The target was an addiction module antidote protein of the HigA family, from Betaproteobacteria: MQAARHPLPRAPGLPPGVSPRAPWHPGRFLRHNYLAPLGLSQSEAARRLGVSRRRLHELVQGQRDMTPDTAIRCALVFHSDANFWLALQAAWDSFYAWKQLRAQLAGSH

The starting binder was an antibody Fv, made of heavy-chain and light-chain variable domains: VH: QITLKESGPTLVKPTQTLTLTCTVSGFSLTSSVVNWIRQPPGKALEWLGVIGYLGVANYNAAFMSRLTITKDNSKNQVVLTMNNMDPVDTATYYCARGVGGMLVGLFDYWGQGTLVTVSS VL: DIQMTQSPSSLSASVGDRVTITCKASQDVFNNLAWYQQKPGKAPKLLIYDASNRFTGVPDRFSGSGYGTDFTFTISSLQPEDIATYFCQQGLNTPWTFGQGTKLEIK

Modelled complex:
């Protein structure tokens, strides 16, 4: 049991606070809970947020993080809590960080 | 079963106001975006406007001075009002739902359309 | 406004043929593109959204590809029931705009 130890447990369980299922990306949440209720195109949402169309497209496709800058812009434009957006990003990041780490540990000698 | 159906007058005189009603079934207007699109004879489809879940409408800039889109969630109805009709507005008018109810800009279910002729 | 240009405007093919229709956007629309089928006197039907995603219930002989400005719609093996007009549509910028359509006929 001692010959090839990782600094982490060999088969750890789900860390506290990590979602057991894949969460929505914050960009998907933005699209479905803000753009659709307001009937806003991606282009118009980008204009209101003061970001490029590509930056918004990549966000709503889940290809770009909800950064603190974008979270503040969303809070100003949509009158939402900036920390809410950051919490969505944290849930996404922790889920995929765990998934990656679990795969690394399964492949270690 | 998801359906949309357009109803209203098929003949309108120049300068009159057109009112069309889209009656929906199989989904809720409180969680779906609905669009109006038209097709003049022999020409490409033209998007007119969209109404979101909260009743906020957004219009094609070319028509926005004479368009109003409203809805009544309890009646499952979305209403298009278009002022100052002209013979060039002769077209088949469609209502269409956003993909999955919620995507803005792409359409999954369309009504059968209604032909509106504008002439004296 | 973003112009959507389809090619060809009409097409005649035999059952079993591979059919390809193209759509070109005048500006980058990323993947915000849909393909529709419309038979005479019938409502349009969504086939492909986000450039390559097949809508629910659409047979797998229908496919789409592309990103940016150049998009392709393919029927891998044409069936008799595929007689229709096909058109593309961009969903990035308002006004959302459509191609002029491609009328597909069976020889």
């Amino acid at each position: 049991m001692q010959a090839a130890r990782h600094p982490l447990p060999r088969a750890p369980g789900l860390p506290p606070g990590v979602s057991p299922r894949a969460p929505w990306h914050p960009g998907r949440f933005l699209r479905h809970n803000y753009l659709a209720p307001l009937g806003l195109s991606q282009s118009e949402a980008a204009r209101r947020l003061g970001v490029s169309r590509r930056r918004l497209h990549e966000l709503v496709q889940g290809q770009r993080d909800m950064t603190p800058d974008t979270a503040i812009r969303c809070a100003l434009v949509f009158h939402s809590d900036a920390n809410f957006w950051l919490a969505l990003q944290a849930a996404w990041d922790s889920f995929y960080a765990w998934k990656q780490l679990r795969a690394q540990l399964a492949g270690s000698h | 079963q998801i359906t949309l159906k357009e109803s209203g007058p098929t003949l309108v005189k120049p300068t009159q106001t057109l009112t069309l009603t889209c009656t929906v079934s199989g989904f809720s207007l409180t969680s779906s975006v609905v669009n109006w699109i038209r097709q003049p004879p022999g020409k490409a489809l033209e998007w007119l406007g969209v109404i979101g879940y909260l009743g906020v409408a957004n219009y094609n800039a070319a028509f926005m001075s004479r368009l109003t889109i409203t809805k009544d969630n309890s009646k499952n109805q979305v209403v298009l009002t278009m002022n100052n009709m002209d013979p060039v507005d002769t077209a088949t008018y469609y209502c269409a739902r956003g993909v999955g109810g919620m995507l803005v800009g792409l359409f999954d279910y369309w009504g059968q359309g209604t032909l509106v002729t504008v002439s004296s | 406004d973003i112009q959507m240009t389809q090619s060809p405007s009409s097409l005649s093919a035999s059952v079993g043929d591979r059919v390809t229709i193209t759509c070109k956007a005048s500006q980058d629309v990323f993947n915000n593109l849909a393909w529709y089928q419309q038979k005479p006197g019938k409502a349009p039907k969504l086939l492909i959204y986000d450039a390559s995603n097949r809508f629910t219930g659409v047979p797998d002989r229908f496919s789409g590809s592309g990103y940016g400005t150049d998009f392709t719609f393919t029927i891998s093996s044409l069936q008799p029931e595929d007689i229709a007009t096909y058109f593309c549509q961009q969903g990035l910028n308002t006004p959302w705009t459509f191609g002029q359509g491609t009328k597909l006929e069976i020889k």

The site comprised a helical stretch of the target from Arg31 to Leu38, a loop from Gly39 to Ser41, and further helical residues including Gln42, Ser43, Arg53, Arg54 and His57. The heavy chain covered the first stretch and the start of the loop, while the light chain met the site from Ser41 onward. Numbering is sequential along each chain and follows no antibody convention. All structures and binding outcomes here were computed, and none was measured in an experiment.

Each step mutated the parent sequence, meaning the best design up to that point.

Step 1 combined heavy-chain G52T with light-chain N32Q and L92S, and came out far behind in the prediction. In the parent, heavy-chain Gly52 had grazed target residues Ala36 to Gly39. Light-chain Asn32 had hydrogen-bonded to target Gln42 and His57, while light-chain Leu92 had rested on target Gln42 and Arg53. The variant could not be placed reliably, and the loss could not be assigned to any one mutation.

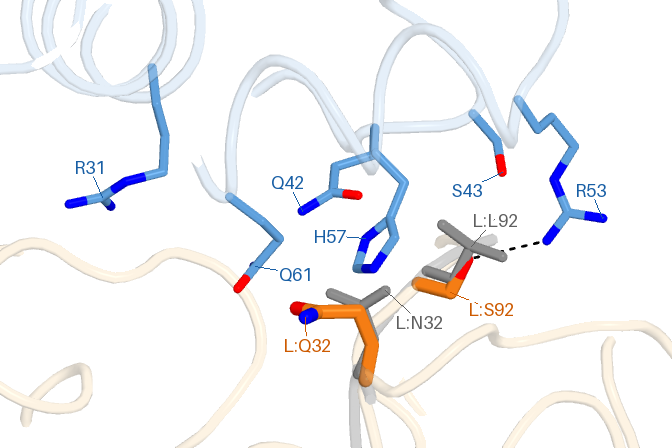
Light-chain L92S and N32Q, with old side chains in gray, new ones in orange, and target residues including Gln42, Arg53 and His57 in blue. Only one of the repeated predictions is pictured each time, with dashes for its possible hydrogen bonds; the text follows the consensus of the predictions, so the two can differ.

Step 2, heavy-chain V56M, fell behind the parent sequence. The valine had lain against target Leu38, and with methionine no dependable pose emerged. A longer, more flexible side chain may have fitted this small hydrophobic contact poorly.

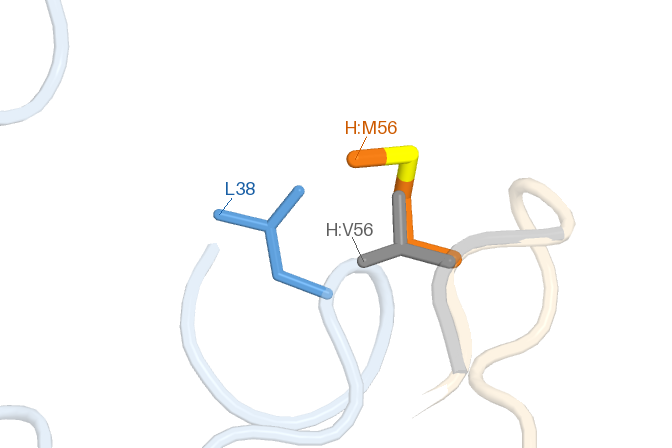
Heavy-chain V56M beside target Leu38.

In step 3, heavy-chain Y53T finished far behind. The tyrosine had covered target Ala36 and Pro37, with a backbone hydrogen bond to the proline. The variant's placement was uncertain, but aromatic rings pack well on proline, and the short threonine probably could not supply that surface.

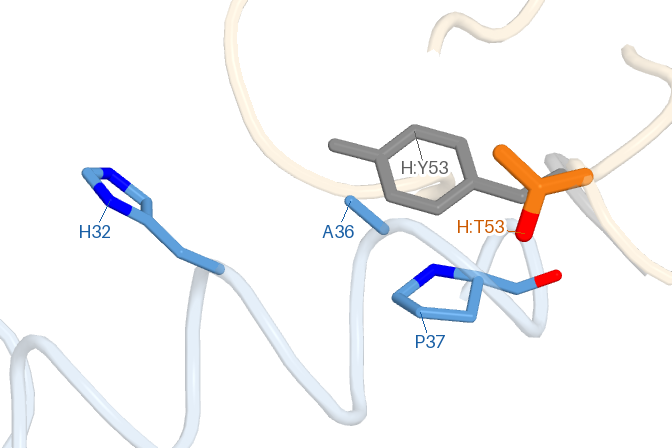
Heavy-chain Y53T laid onto the parent's pose, with target His32, Ala36 and Pro37.

Step 4 introduced heavy-chain N58K, which the prediction put behind. The asparagine had hydrogen-bonded to the backbone of target Leu38 and Gly39. The variant adopted a different pose, in which the lysine bonded to target His32 and lay against His32, Ala36 and Pro37. The short amide had plausibly helped to hold the antibody in register.

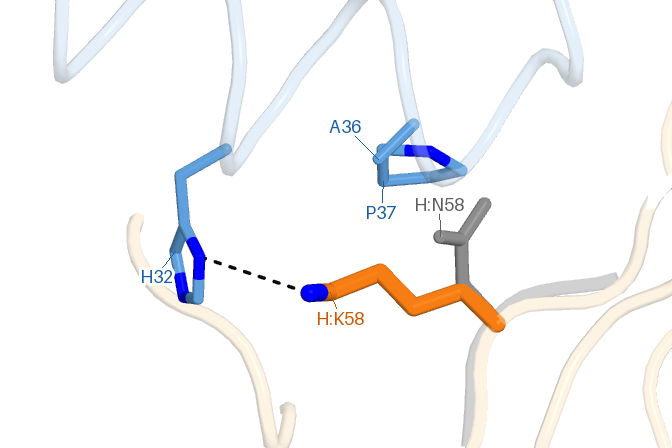
Heavy-chain N58K with target His32, Ala36 and Pro37, the parent laid onto the variant's pose.

Step 5 introduced heavy-chain M102D, which the prediction put far ahead. Methionine had simply leaned on target His32. Aspartate kept that contact, hydrogen-bonded to the histidine and formed a salt bridge with target Arg31. Giving this polar patch a polar partner apparently outweighed the packing lost between heavy-chain Leu103 and target Arg31, and between heavy-chain Val104 and target Gly39. The variant became the parent sequence.

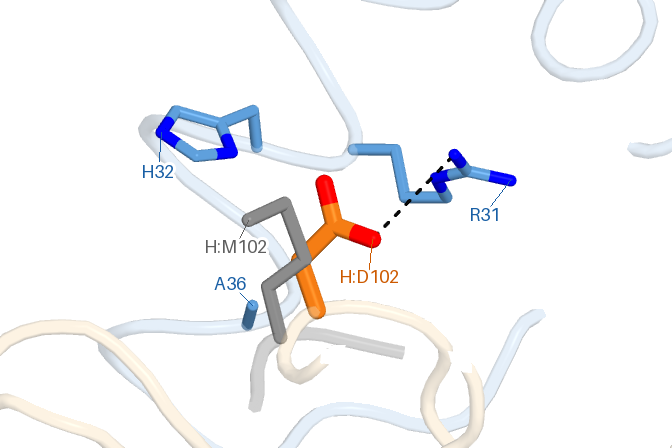
Heavy-chain M102D with target Arg31, His32 and Ala36.

Step 6 joined heavy-chain N58E to light-chain L92D and W96F, and came out behind. Heavy-chain Glu58 lost the asparagine's bonds to the target backbone. Light-chain Asp92 traded leucine's packing for a salt bridge with target Arg53, while light-chain Phe96 stayed on target Ser41. Nearby hydrogen bonds also rearranged. The individual effects could not be separated, but a new salt bridge was not enough to carry the set.

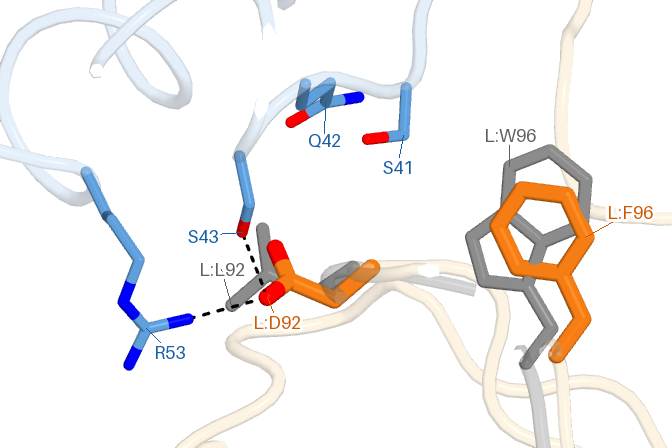
Light-chain L92D and W96F with target Ser41, Gln42, Ser43 and Arg53.

Heavy-chain L54K, in step 7, came out about level and was not kept. Lysine, like leucine, touched target Pro37 and shared a backbone hydrogen bond with it. Such a bond needs no particular side chain, which may explain the tolerance.

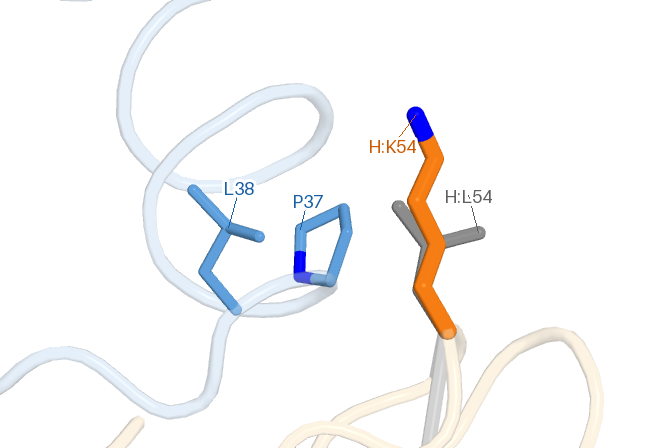
Heavy-chain L54K near target Pro37 and Leu38.

Step 8 brought together heavy-chain Y53L and light-chain G91Y and L92F, and landed far behind. No reliable complex was modelled. The mutations took the heavy-chain aromatic ring off target Pro37, added bulk at light-chain Gly91, which had made no stable contact, and replaced the leucine lying on target Gln42 and Arg53. Step 3 made the loss of the tyrosine a reasonable suspect, without clearing the others.

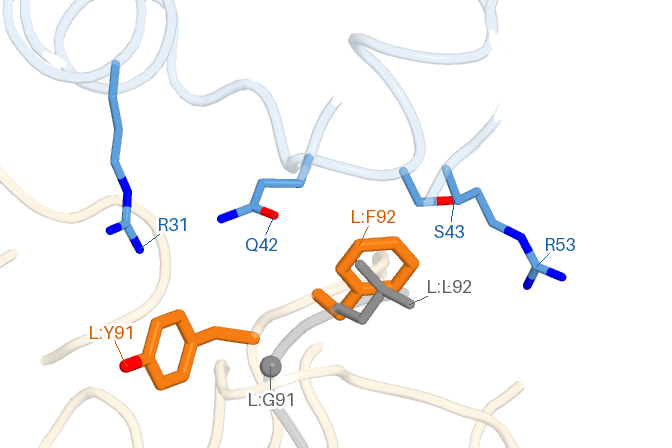
Light-chain L92F and G91Y with target Arg31, Gln42, Ser43 and Arg53.

Step 9 paired heavy-chain L103I with light-chain N93D and came out ahead in the prediction. Isoleucine settled against target Arg31, which leucine had only brushed, and heavy-chain Val104 regained target Gly39. Light-chain Asp93 lay against target Ser43 and gave up the asparagine's hydrogen bond to target Arg53. Closer packing may have helped, though neither mutation was tried alone. Both were carried forward.

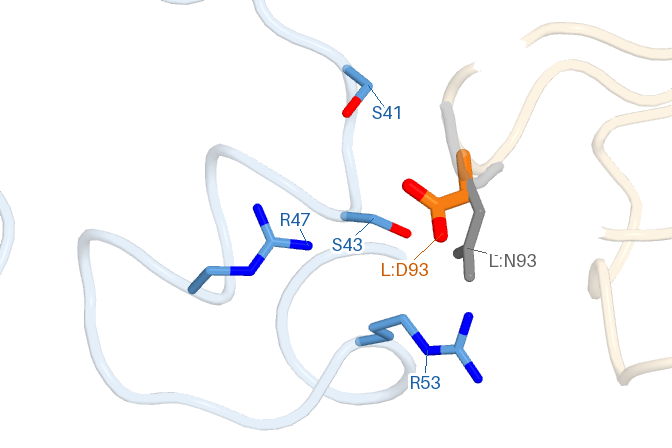
Light-chain N93D with target Ser41, Ser43, Arg47 and Arg53.

In step 10, heavy-chain F107Y with light-chain L92F and W96F moved ahead of that new parent. Light-chain Phe92 kept leucine's contacts with target Gln42 and Arg53 and its backbone bond to Ser43, and now packed against that serine too. Light-chain Asp93 gained a hydrogen bond to the same residue, and light-chain Phe96 replaced tryptophan on target Ser41. Heavy-chain position 107 made no lasting target contact before or after, and heavy-chain Val104 lost target Ala36. The broader surface of light-chain Phe92 was a plausible contributor, but the credit belonged to the set, and all three mutations entered the parent sequence.

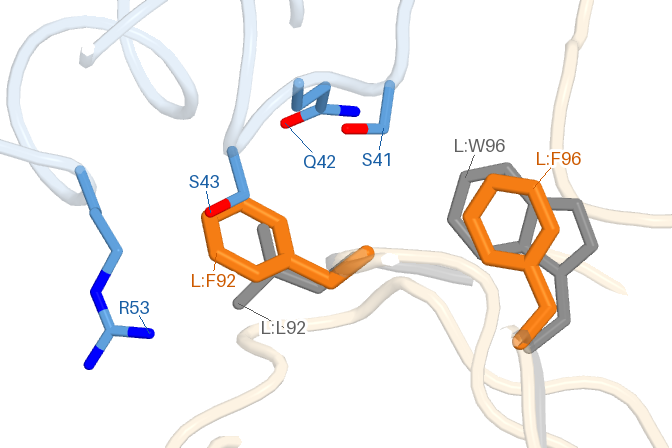
Light-chain L92F and W96F with target Ser41, Gln42, Ser43 and Arg53.

Step 11, heavy-chain G52E, left the design far behind. Glutamate pressed on target Pro37 and Leu38, where glycine had made hardly any contact. Heavy-chain Tyr53 lost its backbone bonds to target Ala36 and Pro37, and heavy-chain Val33 lost that alanine as well. New light-chain contacts with target Arg31 and His57 did not compensate. Glycine's lack of a side chain had probably let the two backbones approach closely.

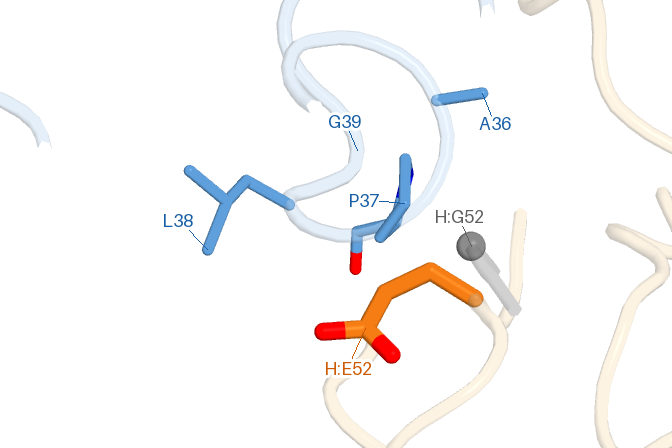
Heavy-chain G52E with target Ala36, Pro37, Leu38 and Gly39.

With heavy-chain D102W in step 12, the prediction was essentially unchanged, and aspartate stayed. In this parent the aspartate touched and hydrogen-bonded to target His32, but no longer showed its salt bridge. Tryptophan preserved both interactions with the histidine and also lay against target Arg31. Since these very different residues shared a hydrogen bond that methionine had lacked, that bond seemed to matter more than negative charge.

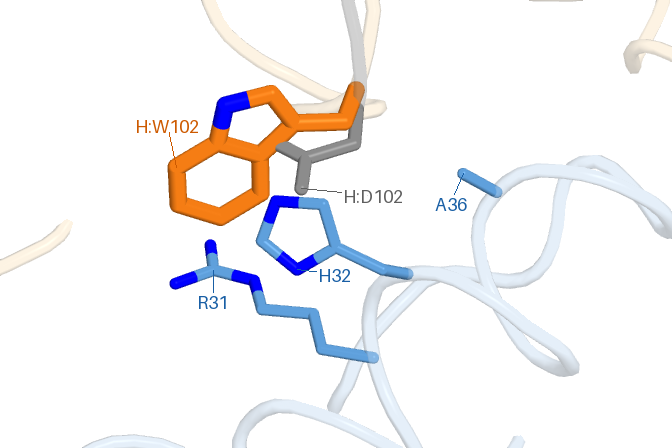
Heavy-chain D102W with target Arg31, His32 and Ala36.

Step 13 made heavy-chain V33M and came out behind. Either residue reached target Ala36, but with methionine the backbone bond between heavy-chain Tyr53 and that alanine disappeared. The longer side chain may have propped the surfaces apart.

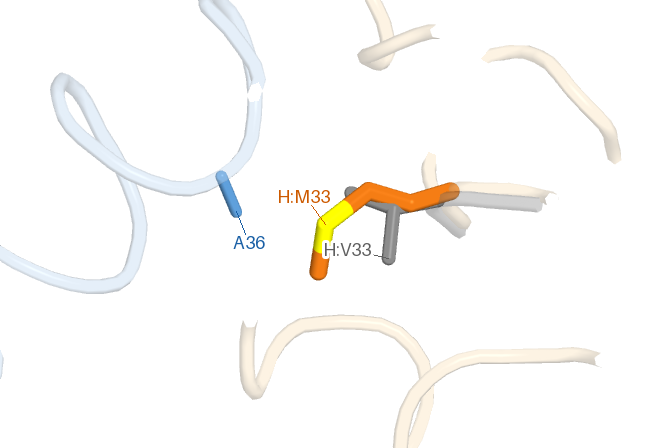
Heavy-chain V33M beside target Ala36.

The prediction placed step 14, light-chain F92K, far behind. Lysine retained the backbone bond to target Ser43 but lost the ring's packing on target Gln42 and Ser43, and set a positive charge beside target Arg53. Hydrogen bonds from light-chain Gln27, Asn31 and Asp93 also vanished. Charge repulsion and lost packing were the likely causes.

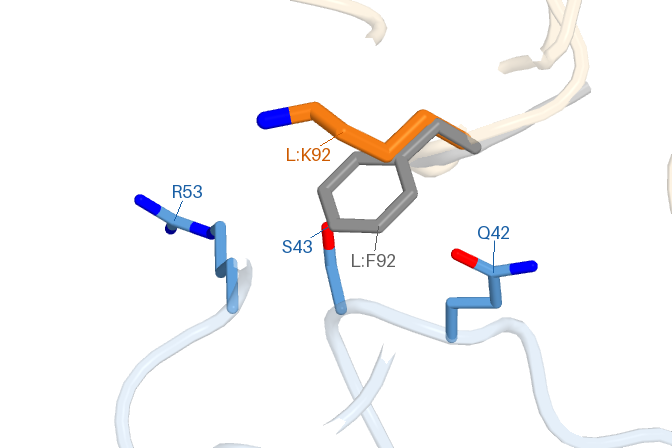
Light-chain F92K with target Gln42, Ser43 and Arg53.

Step 15 combined heavy-chain G52A with light-chain F30V and D93G, and ended far behind. In the parent, light-chain Phe30 had spread across target Arg53, Arg54 and His57, and light-chain Asp93 had bonded to target Ser43. Both residues shrank, while a methyl group was added at the heavy-chain glycine near target Pro37. Any of these could have hurt, and there was no trustworthy pose to distinguish them.

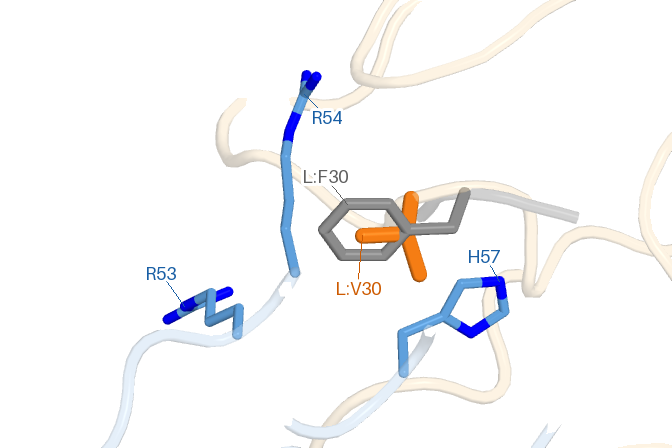
Light-chain F30V with target Arg53, Arg54 and His57.

In step 16, heavy-chain L54W with light-chain F30Y drew roughly level, and neither was kept. Tryptophan held leucine's contacts with target Pro37 and extended to Tyr34 and Leu38. Tyrosine preserved phenylalanine's packing and bonded to the backbone of target Arg54, while light-chain Gln27 lost its bond to target Arg53. The added contacts brought no clear gain in predicted binding.

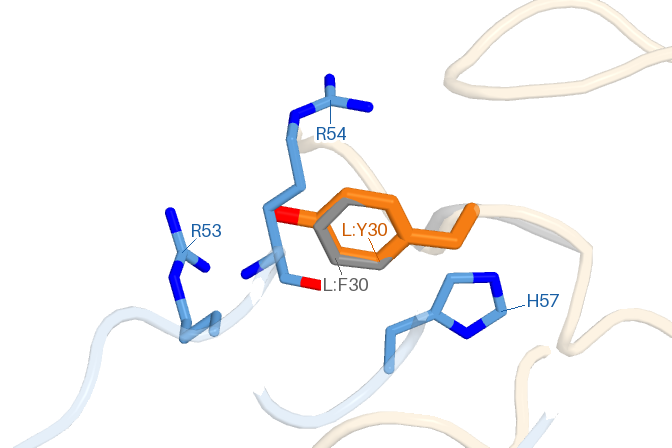
Light-chain F30Y with target Arg53, Arg54 and His57.

Step 17, light-chain V29I and S52T, came out neither ahead nor behind, so the parent sequence stood. Both mutations were conservative, and neither position engaged the target consistently before or after.

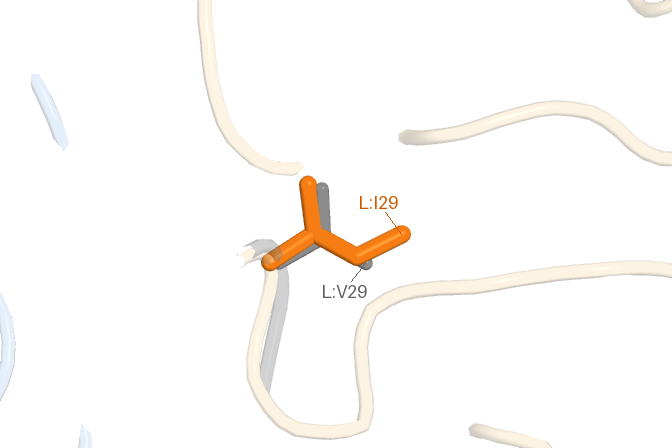
Light-chain V29I, with no target residue close enough to be drawn.

The best design overall was the one from step 10, which had a confidently modelled interface and came out far ahead of the start in the prediction. It carried heavy-chain M102D, L103I and F107Y, and light-chain L92F, N93D and W96F.

Its sequence was: VH: QITLKESGPTLVKPTQTLTLTCTVSGFSLTSSVVNWIRQPPGKALEWLGVIGYLGVANYNAAFMSRLTITKDNSKNQVVLTMNNMDPVDTATYYCARGVGGDIVGLYDYWGQGTLVTVSS VL: DIQMTQSPSSLSASVGDRVTITCKASQDVFNNLAWYQQKPGKAPKLLIYDASNRFTGVPDRFSGSGYGTDFTFTISSLQPEDIATYFCQQGFDTPFTFGQGTKLEIK

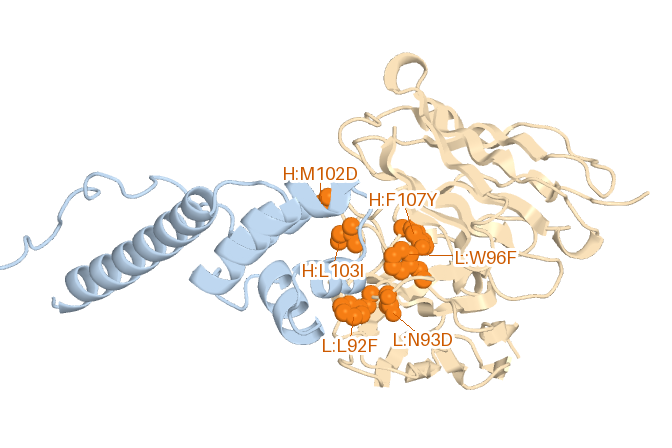
The whole final complex, with the target in pale blue, the binder in pale orange, and side chains that differ from the start as orange spheres.

Along target Ala36 to Gly39, the predictions favored a close backbone approach. On the heavy chain this meant glycine at 52, an aromatic tyrosine at 53, compact valines at 33 and 56, and asparagine at 58 to bond with the target backbone. Heavy-chain position 54 was permissive. At target His32 and Arg31, they favored a hydrogen-bonding residue at heavy-chain 102, either aspartate or tryptophan, with isoleucine packing beside it at 103.

On the light chain, the predictions favored aromatic rings at 30 and 92 against the surface around target Arg53, together with Asp93 at target Ser43 and Phe96 at target Ser41. Support for these choices, as for heavy-chain Ile103, came mostly from combined mutations. The changes to avoid were added bulk at heavy-chain 33, 52 or 56, loss of the ring at heavy-chain 53, a long charged residue at heavy-chain 58, and a positive charge at light-chain 92 beside target Arg53.